Side-chain changes in a nanobody designed against an SseB N-terminal domain-containing protein

The starting design was a 122-residue nanobody (VHH), modelled with its CDR3 along a strand of the target and its CDR1 and CDR2 against a loop near the target's N-terminus. The target was an SseB protein N-terminal domain-containing protein from Actinomycetes, and the sequence used may represent a single domain. All structures and binding outcomes described here came from computation, and none was measured.

Target sequence: MTTPADPTDPTAPRGDKPIPPVLYLPVRPGSTEEAPEVEMRRLADGRVALMVYTALDRLVGCCGPHQPWVLYRTDQLGELDRASPYDVVALDQPLPRELWHQATQGAGQS

Starting nanobody sequence: QVQLVESGGGLVQAGGSLRLSCAASGRTSSIDDVAWFRRAPGKEREFVAAISWSSGSTYYTDSVKGRFTISRDHAKNTVSLQMNSLRPEDTAVYYCAALVYTDQPGLFKFSWGQGTRVTVSA

Predicted starting complex, target first:
Amino acid sequence: MTTPADPTDPTAPRGDKPIPPVLYLPVRPGSTEEAPEVEMRRLADGRVALMVYTALDRLVGCCGPHQPWVLYRTDQLGELDRASPYDVVALDQPLPRELWHQATQGAGQS
Amino acid sequence: QVQLVESGGGLVQAGGSLRLSCAASGRTSSIDDVAWFRRAPGKEREFVAAISWSSGSTYYTDSVKGRFTISRDHAKNTVSLQMNSLRPEDTAVYYCAALVYTDQPGLFKFSWGQGTRVTVSA
Repeated sequence: MTTPADPTDPTAPRGDKPIPPVLYLPVRPGSTEEAPEVEMRRLADGRVALMVYTALDRLVGCCGPHQPWVLYRTDQLGELDRASPYDVVALDQPLPRELWHQATQGAGQS
Repeated sequence: QVQLVESGGGLVQAGGSLRLSCAASGRTSSIDDVAWFRRAPGKEREFVAAISWSSGSTYYTDSVKGRFTISRDHAKNTVSLQMNSLRPEDTAVYYCAALVYTDQPGLFKFSWGQGTRVTVSA
């Protein structure tokens, strides 16, 4: 069974093009550019996933507009695995809305 | 679960050609994409070319377009990089990498080879 293509759905299956050389990776809110903390997710089956996105609009559609991110070259993922182990790479996969980050409260209300 | 071994590197004069090979073993039916990267002395690793295992669609960095050709051979479980019109700036260690499907759609693993050295002399 095939899913209909939807060019506006960031969760639609990736086309037949190869993965790009640079990826958007979510980071924890509050981490710095000098010391970004890549925000990995535990899947329902217990595996740790590195979330990666092929374009910024994919990251925003999948993780929400308040998800901080950093660019990583695809060739850096092995070194990342050694520092912060992950089991799988989740490519352009949505987060459930309840896991999306919200706008920062302290800065926006002062 | 997928192991990659590069071969075909060596010393070649500028204007010459080399053909690199990336031999895959293990769960090779799960390969989605294969790419070549290179690292020149004193530089960070950079993307060179990629190919979709199933469709054969390709992508190249601008500096190698028209000179390098990536191809796949399903029967031999290999991906090749034909490098023509080589220049001294192509001198690097060349690595192949594979994006490998897992048991669930959208979930992948990367596998990396150990690299093969290419030296292009003036």

Residues were numbered sequentially along each chain, without an antibody numbering scheme. In CDR3, G106 and F108 formed main-chain hydrogen bonds with target L91 and V89, while binder L99, L107 and F110 covered largely nonpolar surface and binder D103 formed a salt bridge with target R47. In CDR1, D32 and D33 paired with target R14, and CDR2 lay against target D16 and P18. The framework also took part, reaching target P21, R73 and D75. This design served as the first lead, and each candidate was built from the current lead and compared with it.

Candidate 1. The change was F to L at position 108 in CDR3, where the phenylalanine rested on target L91 and paired its backbone with target V89. The candidate ranked far worse and was set aside. The model could not place it reliably on the target, so no new contacts could be assigned. The broad aromatic ring may have supported the strand pairing in a way that leucine could not.

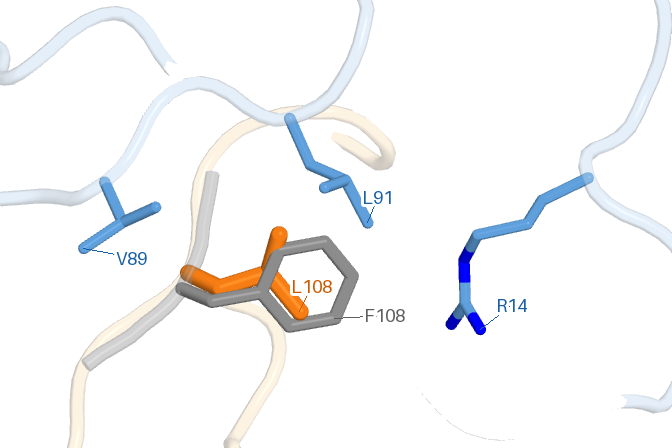
F to L at position 108 near target R14, V89 and L91, with the old side chain in gray, the new one in orange and target residues in blue. Each close-up shows one of several predicted models, with close polar atoms joined by dashes; the discussion ignores those that don't recur across predictions.

Candidate 2. In CDR3, L to I at position 107 altered a side chain that lay against target L43, V88 and A90. Computed binding went down, and leucine was retained. Isoleucine touched the same residues, so the contacts alone did not explain the loss. Its branch point, closer to the backbone, may have fitted this surface less comfortably.

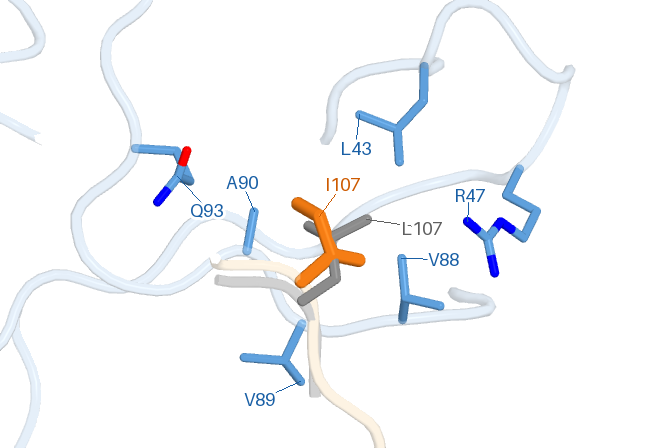
L to I at position 107, with target L43, V88 and A90 among the surrounding residues.

Candidate 3. The change L to D at position 99 replaced a CDR3 residue in contact with target I19. The result was a far poorer predicted binder, and the current lead stood. No dependable binding arrangement emerged. A likely reason was the cost of stripping water from a carboxylate and placing it against a hydrocarbon side chain.

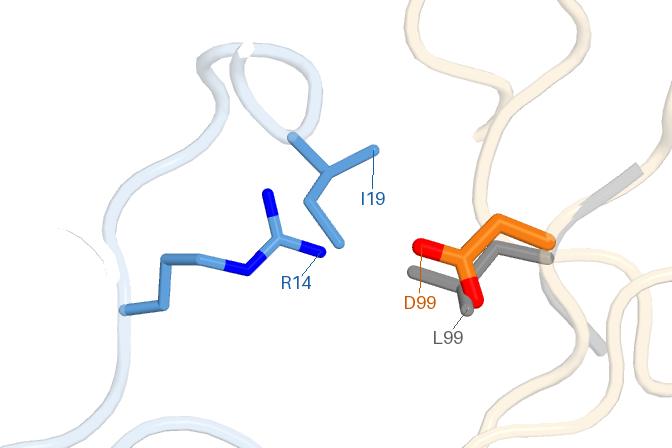
L to D at position 99, overlaid on the earlier design's pose beside target R14 and I19.

Candidate 4. In CDR2, S to H at position 52 replaced a serine that only grazed target D16 and P18. This candidate ranked better and became the current lead. The histidine formed a hydrogen bond to the backbone of target D16 and lay against D16, K17 and P18 of that loop. Its larger, polar ring probably bridged a gap that serine had left open.

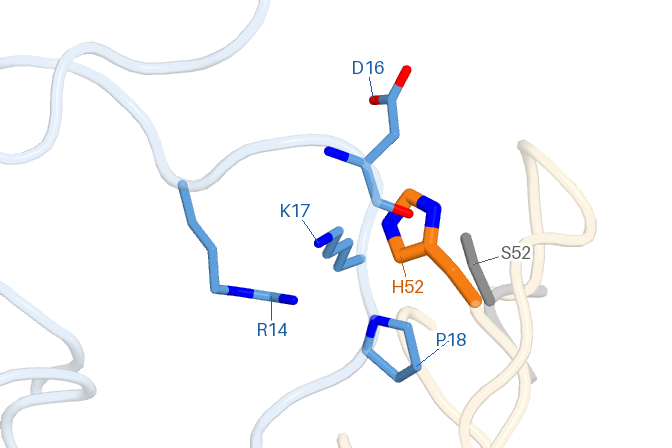
S to H at position 52, with target R14, D16, K17 and P18.

Candidate 5. The change F to I at position 108 exchanged the CDR3 ring that covered target L91, next to the main-chain bond with target V89. By the model, the candidate was less likely to bind, and it was not kept. Isoleucine preserved that bond and touched both target residues. Together with the leucine result, this suggested that a flat aromatic surface mattered here beyond simple hydrophobicity.

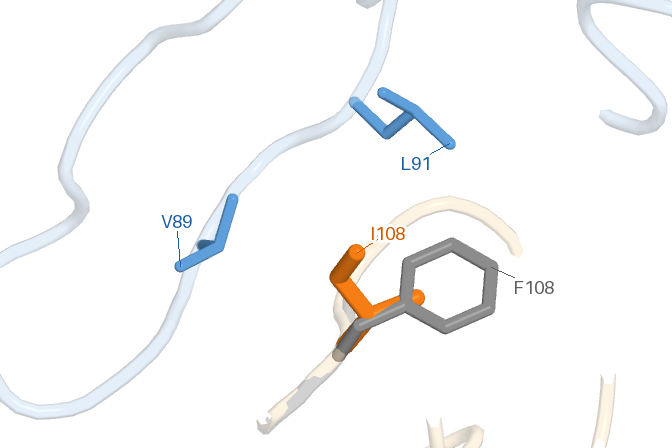
F to I at position 108, with target V89 and L91.

Candidate 6. The change was Y to N at position 101, a CDR3 site with no persistent target contact. Computed binding went up, and N101 was carried forward with H52. The asparagine had no lasting contact either, leaving the gain unexplained by the interface. An indirect effect on the shape of CDR3 was one possibility.

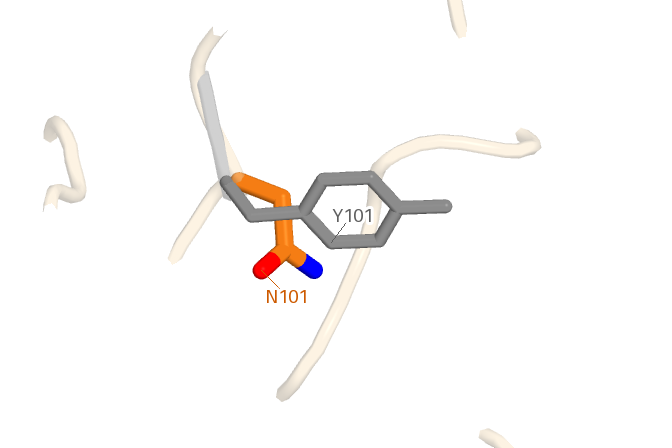
Y to N at position 101, with no target residue close enough to be drawn.

Candidate 7. The change F to Y at position 108 added a hydroxyl to the CDR3 residue that sat on target L91 and bonded to the backbone of target V89. The ranking was essentially unchanged, so phenylalanine stayed. Tyrosine kept both interactions, although binder H52 lost its hydrogen bond to target D16 and binder F110 lost a contact with target I19. Tolerance of tyrosine, unlike leucine or isoleucine, supported the inferred preference for an aromatic ring.

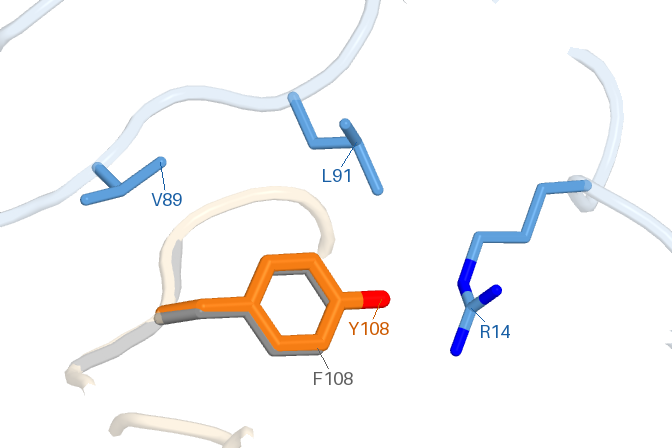
F to Y at position 108, with target R14, V89 and L91.

Candidate 8. Two changes were combined, S to R at position 57 in CDR2 and G to F at position 106 in CDR3. The serine had brushed target D16 and P18, and the glycine had paired its backbone with target L91. The combination ranked far worse and was dropped. Binder R57 lay against target D16 and K17, while binder F106 kept the backbone bond and reached target Q93, so the contacts offered no clear cause. Loss of glycine's conformational freedom or an added positive charge near target K17 may have been costly, but neither change was tested alone.

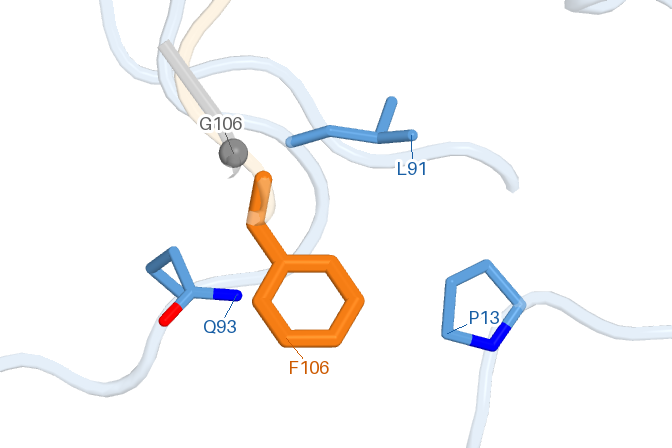
G to F at position 106, with target P13, L91 and Q93.

Candidate 9. In CDR1, D to K at position 32 reversed the charge of a residue that formed a salt bridge with target R14. The candidate was a better predicted binder and took over as the current lead. In place of the salt bridge, lysine donated a hydrogen bond to the backbone of target K17. Binder H52 gained a bond to the backbone of target G15, while binder F110 lost contact with target I19. Holding the loop's main chain may have been worth more than pairing with a flexible arginine.

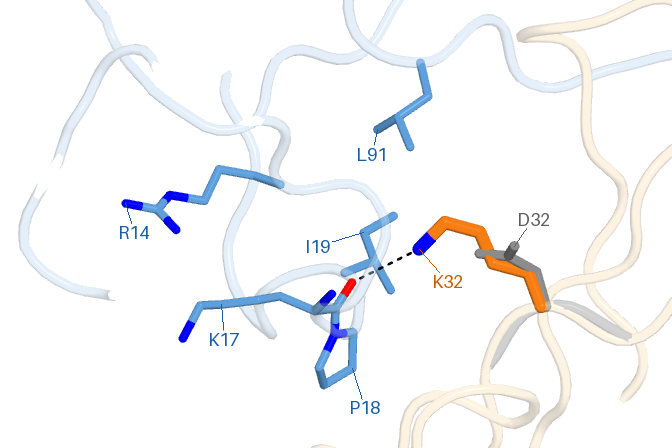
D to K at position 32, with target R14, K17, P18, I19 and L91.

Candidate 10. The change was H to R at position 52 in CDR2, where histidine lay along target G15 to K17 and bonded to the backbone of target G15 and D16. Computed binding stayed about level, and histidine was retained. Arginine formed a salt bridge with target D16, bonded to the backbone of target K17 and touched target P18, and binder S57 settled against target D16. However, binder K32 and S55 lost their hydrogen bonds to the loop, so gains and losses appeared to cancel.

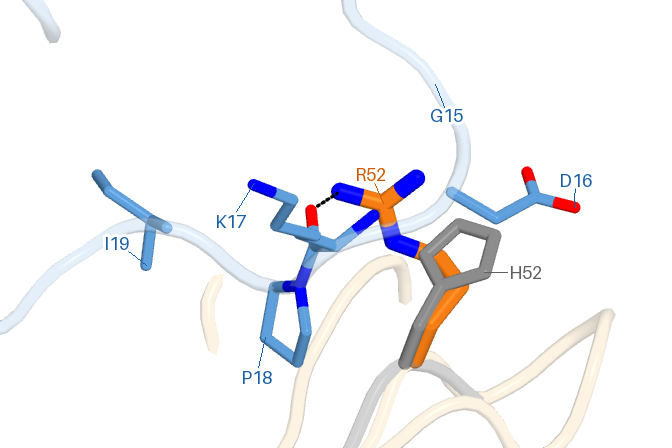
H to R at position 52, with the target segment from G15 to I19.

Candidate 11. This candidate carried D to K at position 33 in CDR1 and D to L at position 103 in CDR3. Binder D33 had touched target P18 and bonded to the backbone of target I19, and binder D103 had paired with target R47. The model made it far less likely to bind, and both aspartates were kept. Its placement on the target was too uncertain to interpret. Lysine cannot accept a backbone hydrogen bond through its side chain, and leucine cannot form a salt bridge, so either change could have been responsible.

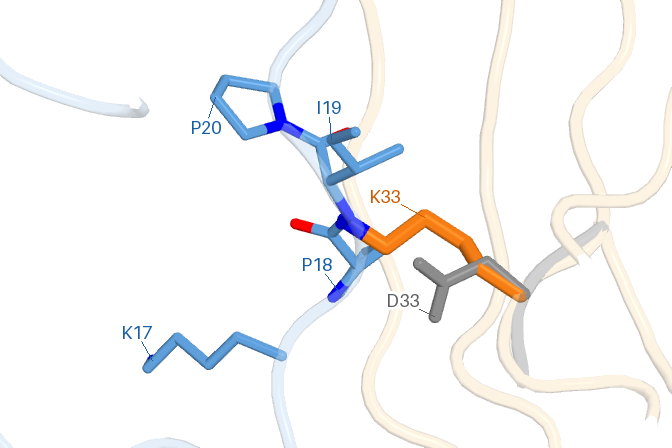
D to K at position 33, overlaid on the earlier design's pose beside target K17, P18, I19 and P20.

Candidate 12. Both changes fell in CDR3, L to F at position 99 and T to V at position 102. The leucine had contacted target I19, and the threonine had only skimmed target V88. The pair was expected to help, and the candidate became the current lead. Binder F99 spanned target I19, V89 and L91, whereas binder V102 made only glancing contact with target R47 and V88. Elsewhere, binder S57 gained a bond to the backbone of target D16, and binder F110 exchanged contact with target V89 for target I19. Target D45 lost its bond to binder Q104 and lay near the like charge of binder D103. Fuller nonpolar packing between the target's loop and strand was a plausible explanation, although the two changes were not separated.

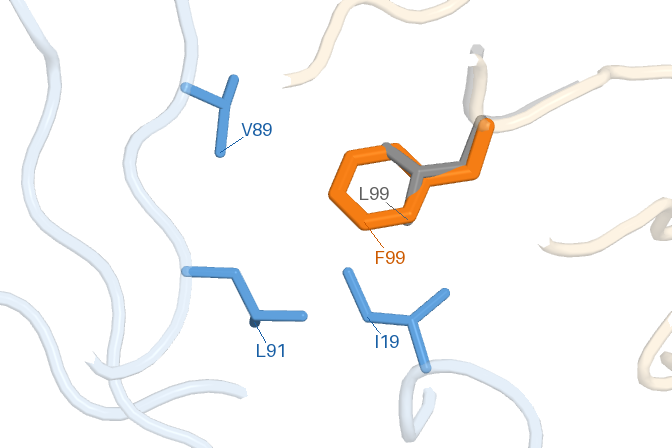
L to F at position 99, with target I19, V89 and L91.

Candidate 13. The changes were D to L at position 33 in CDR1 and F to I at position 110 in CDR3. The aspartate had engaged target P18 and the backbone of target I19, and the phenylalanine had nestled against target I19, T74 and L77. Computed binding fell sharply, and neither change was adopted. The model settled on no trustworthy arrangement of the complex. Loss of the aspartate's hydrogen bond, reduced packing at position 110, or both may have contributed.

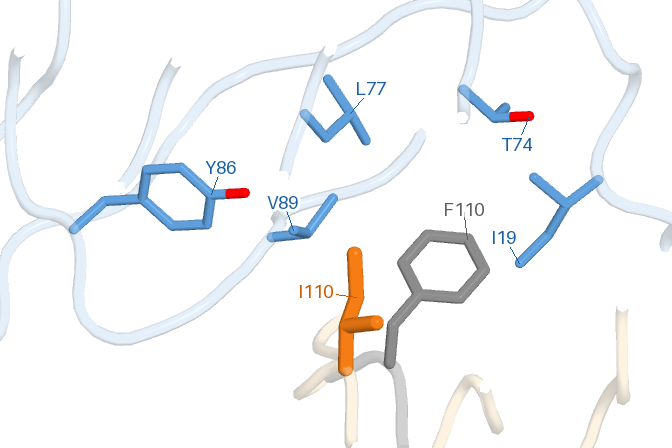
F to I at position 110, with target I19, T74, L77, Y86 and V89.

Candidate 14. In CDR2, A to R at position 50 put a long, charged side chain where a methyl group had met target P18. The candidate ranked about the same and did not replace the current lead. Arginine bonded to the backbone of target I19, and the nanobody shifted. Binder K32 gained a salt bridge with target D16 and contact with target I19, and binder F47 reached target D75. Meanwhile, binder D33 lost its hold on target P18 and I19, and binder E44 parted from target R73. The shift seemed to trade one set of interactions for another of similar value.

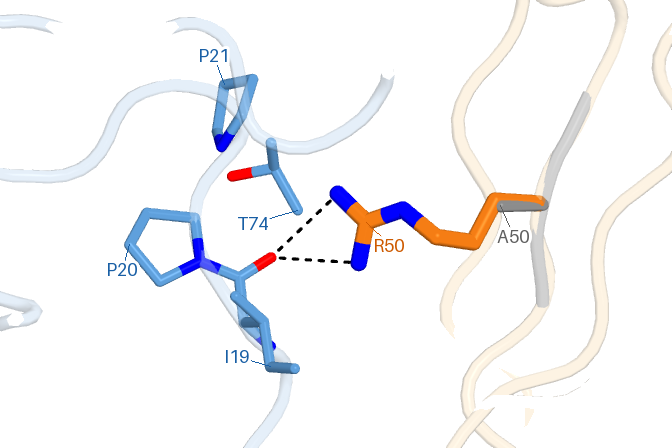
A to R at position 50, with the old binder overlaid on the new pose beside target I19, P20, P21 and T74.

Candidate 15. Two CDR2 changes were made, H to K at position 52 and S to E at position 55. Histidine had lain along target G15 to P18, bonding to the backbone of target G15 and D16, and serine had also bonded to the latter. This was a poorer predicted binder and was discarded. Lysine merely touched target D16, and glutamate brought a negative charge close to that aspartate. Lost hydrogen bonds and charge repulsion were both plausible causes, in unknown proportion.

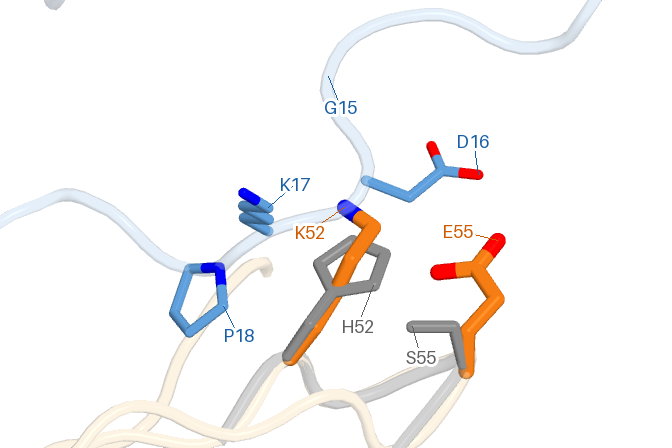
H to K at position 52 and S to E at position 55, with target G15, D16, K17 and P18.

Candidate 16. The change was F to S at position 110 in CDR3, whose ring contacted target I19, T74 and L77. It was expected to hurt, and phenylalanine remained. Serine made no sustained contact with the target, probably because it was too short and polar to cover this largely nonpolar patch.

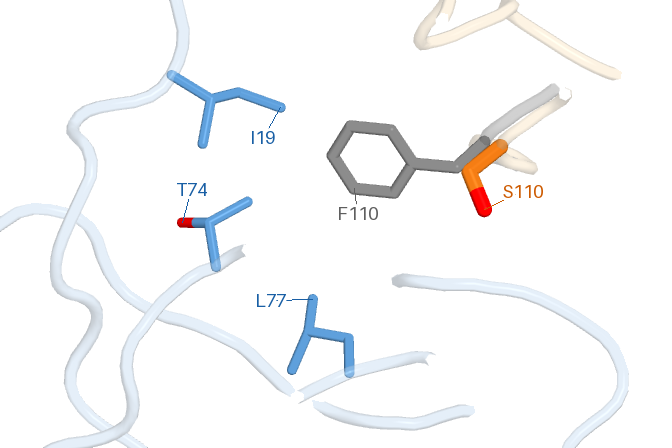
F to S at position 110, with target I19, T74 and L77.

The best design overall was candidate 12, which ranked far better than the starting design and had a confidently predicted interface. It carried D to K at position 32, S to H at position 52, L to F at position 99, Y to N at position 101 and T to V at position 102.

Final nanobody sequence: QVQLVESGGGLVQAGGSLRLSCAASGRTSSIKDVAWFRRAPGKEREFVAAIHWSSGSTYYTDSVKGRFTISRDHAKNTVSLQMNSLRPEDTAVYYCAAFVNVDQPGLFKFSWGQGTRVTVSA

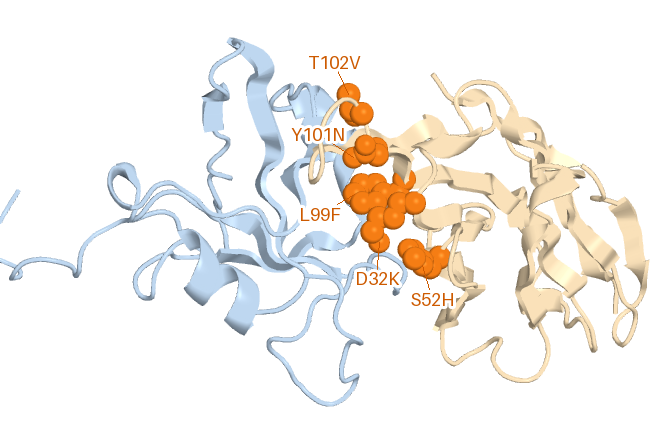
The whole final complex, with the target in pale blue, the binder in pale orange and side chains that differ from the start as orange spheres.

The predictions favored a CDR3 that paired its backbone with target V89 and L91 and covered the neighboring nonpolar surface. On the binder, that meant leucine over isoleucine at 107, an aromatic ring at 108 and phenylalanine at 110. Position 99 suited a hydrophobic residue, with phenylalanine favored in combination with valine at 102. Asparagine was preferred to tyrosine at 101, for reasons the contacts did not reveal.

Along the target loop from G15 to I19, the predictions favored polar side chains that could bond to the main chain, namely binder K32, D33, H52, S55 and S57, with arginine a comparable alternative at 52. They argued against aspartate at 99, aliphatic replacements at 108 and serine at 110. Paired changes gave less direct grounds to preserve binder D33, D103 and G106, and to avoid arginine at 57 or an acidic residue at 55 beside target D16.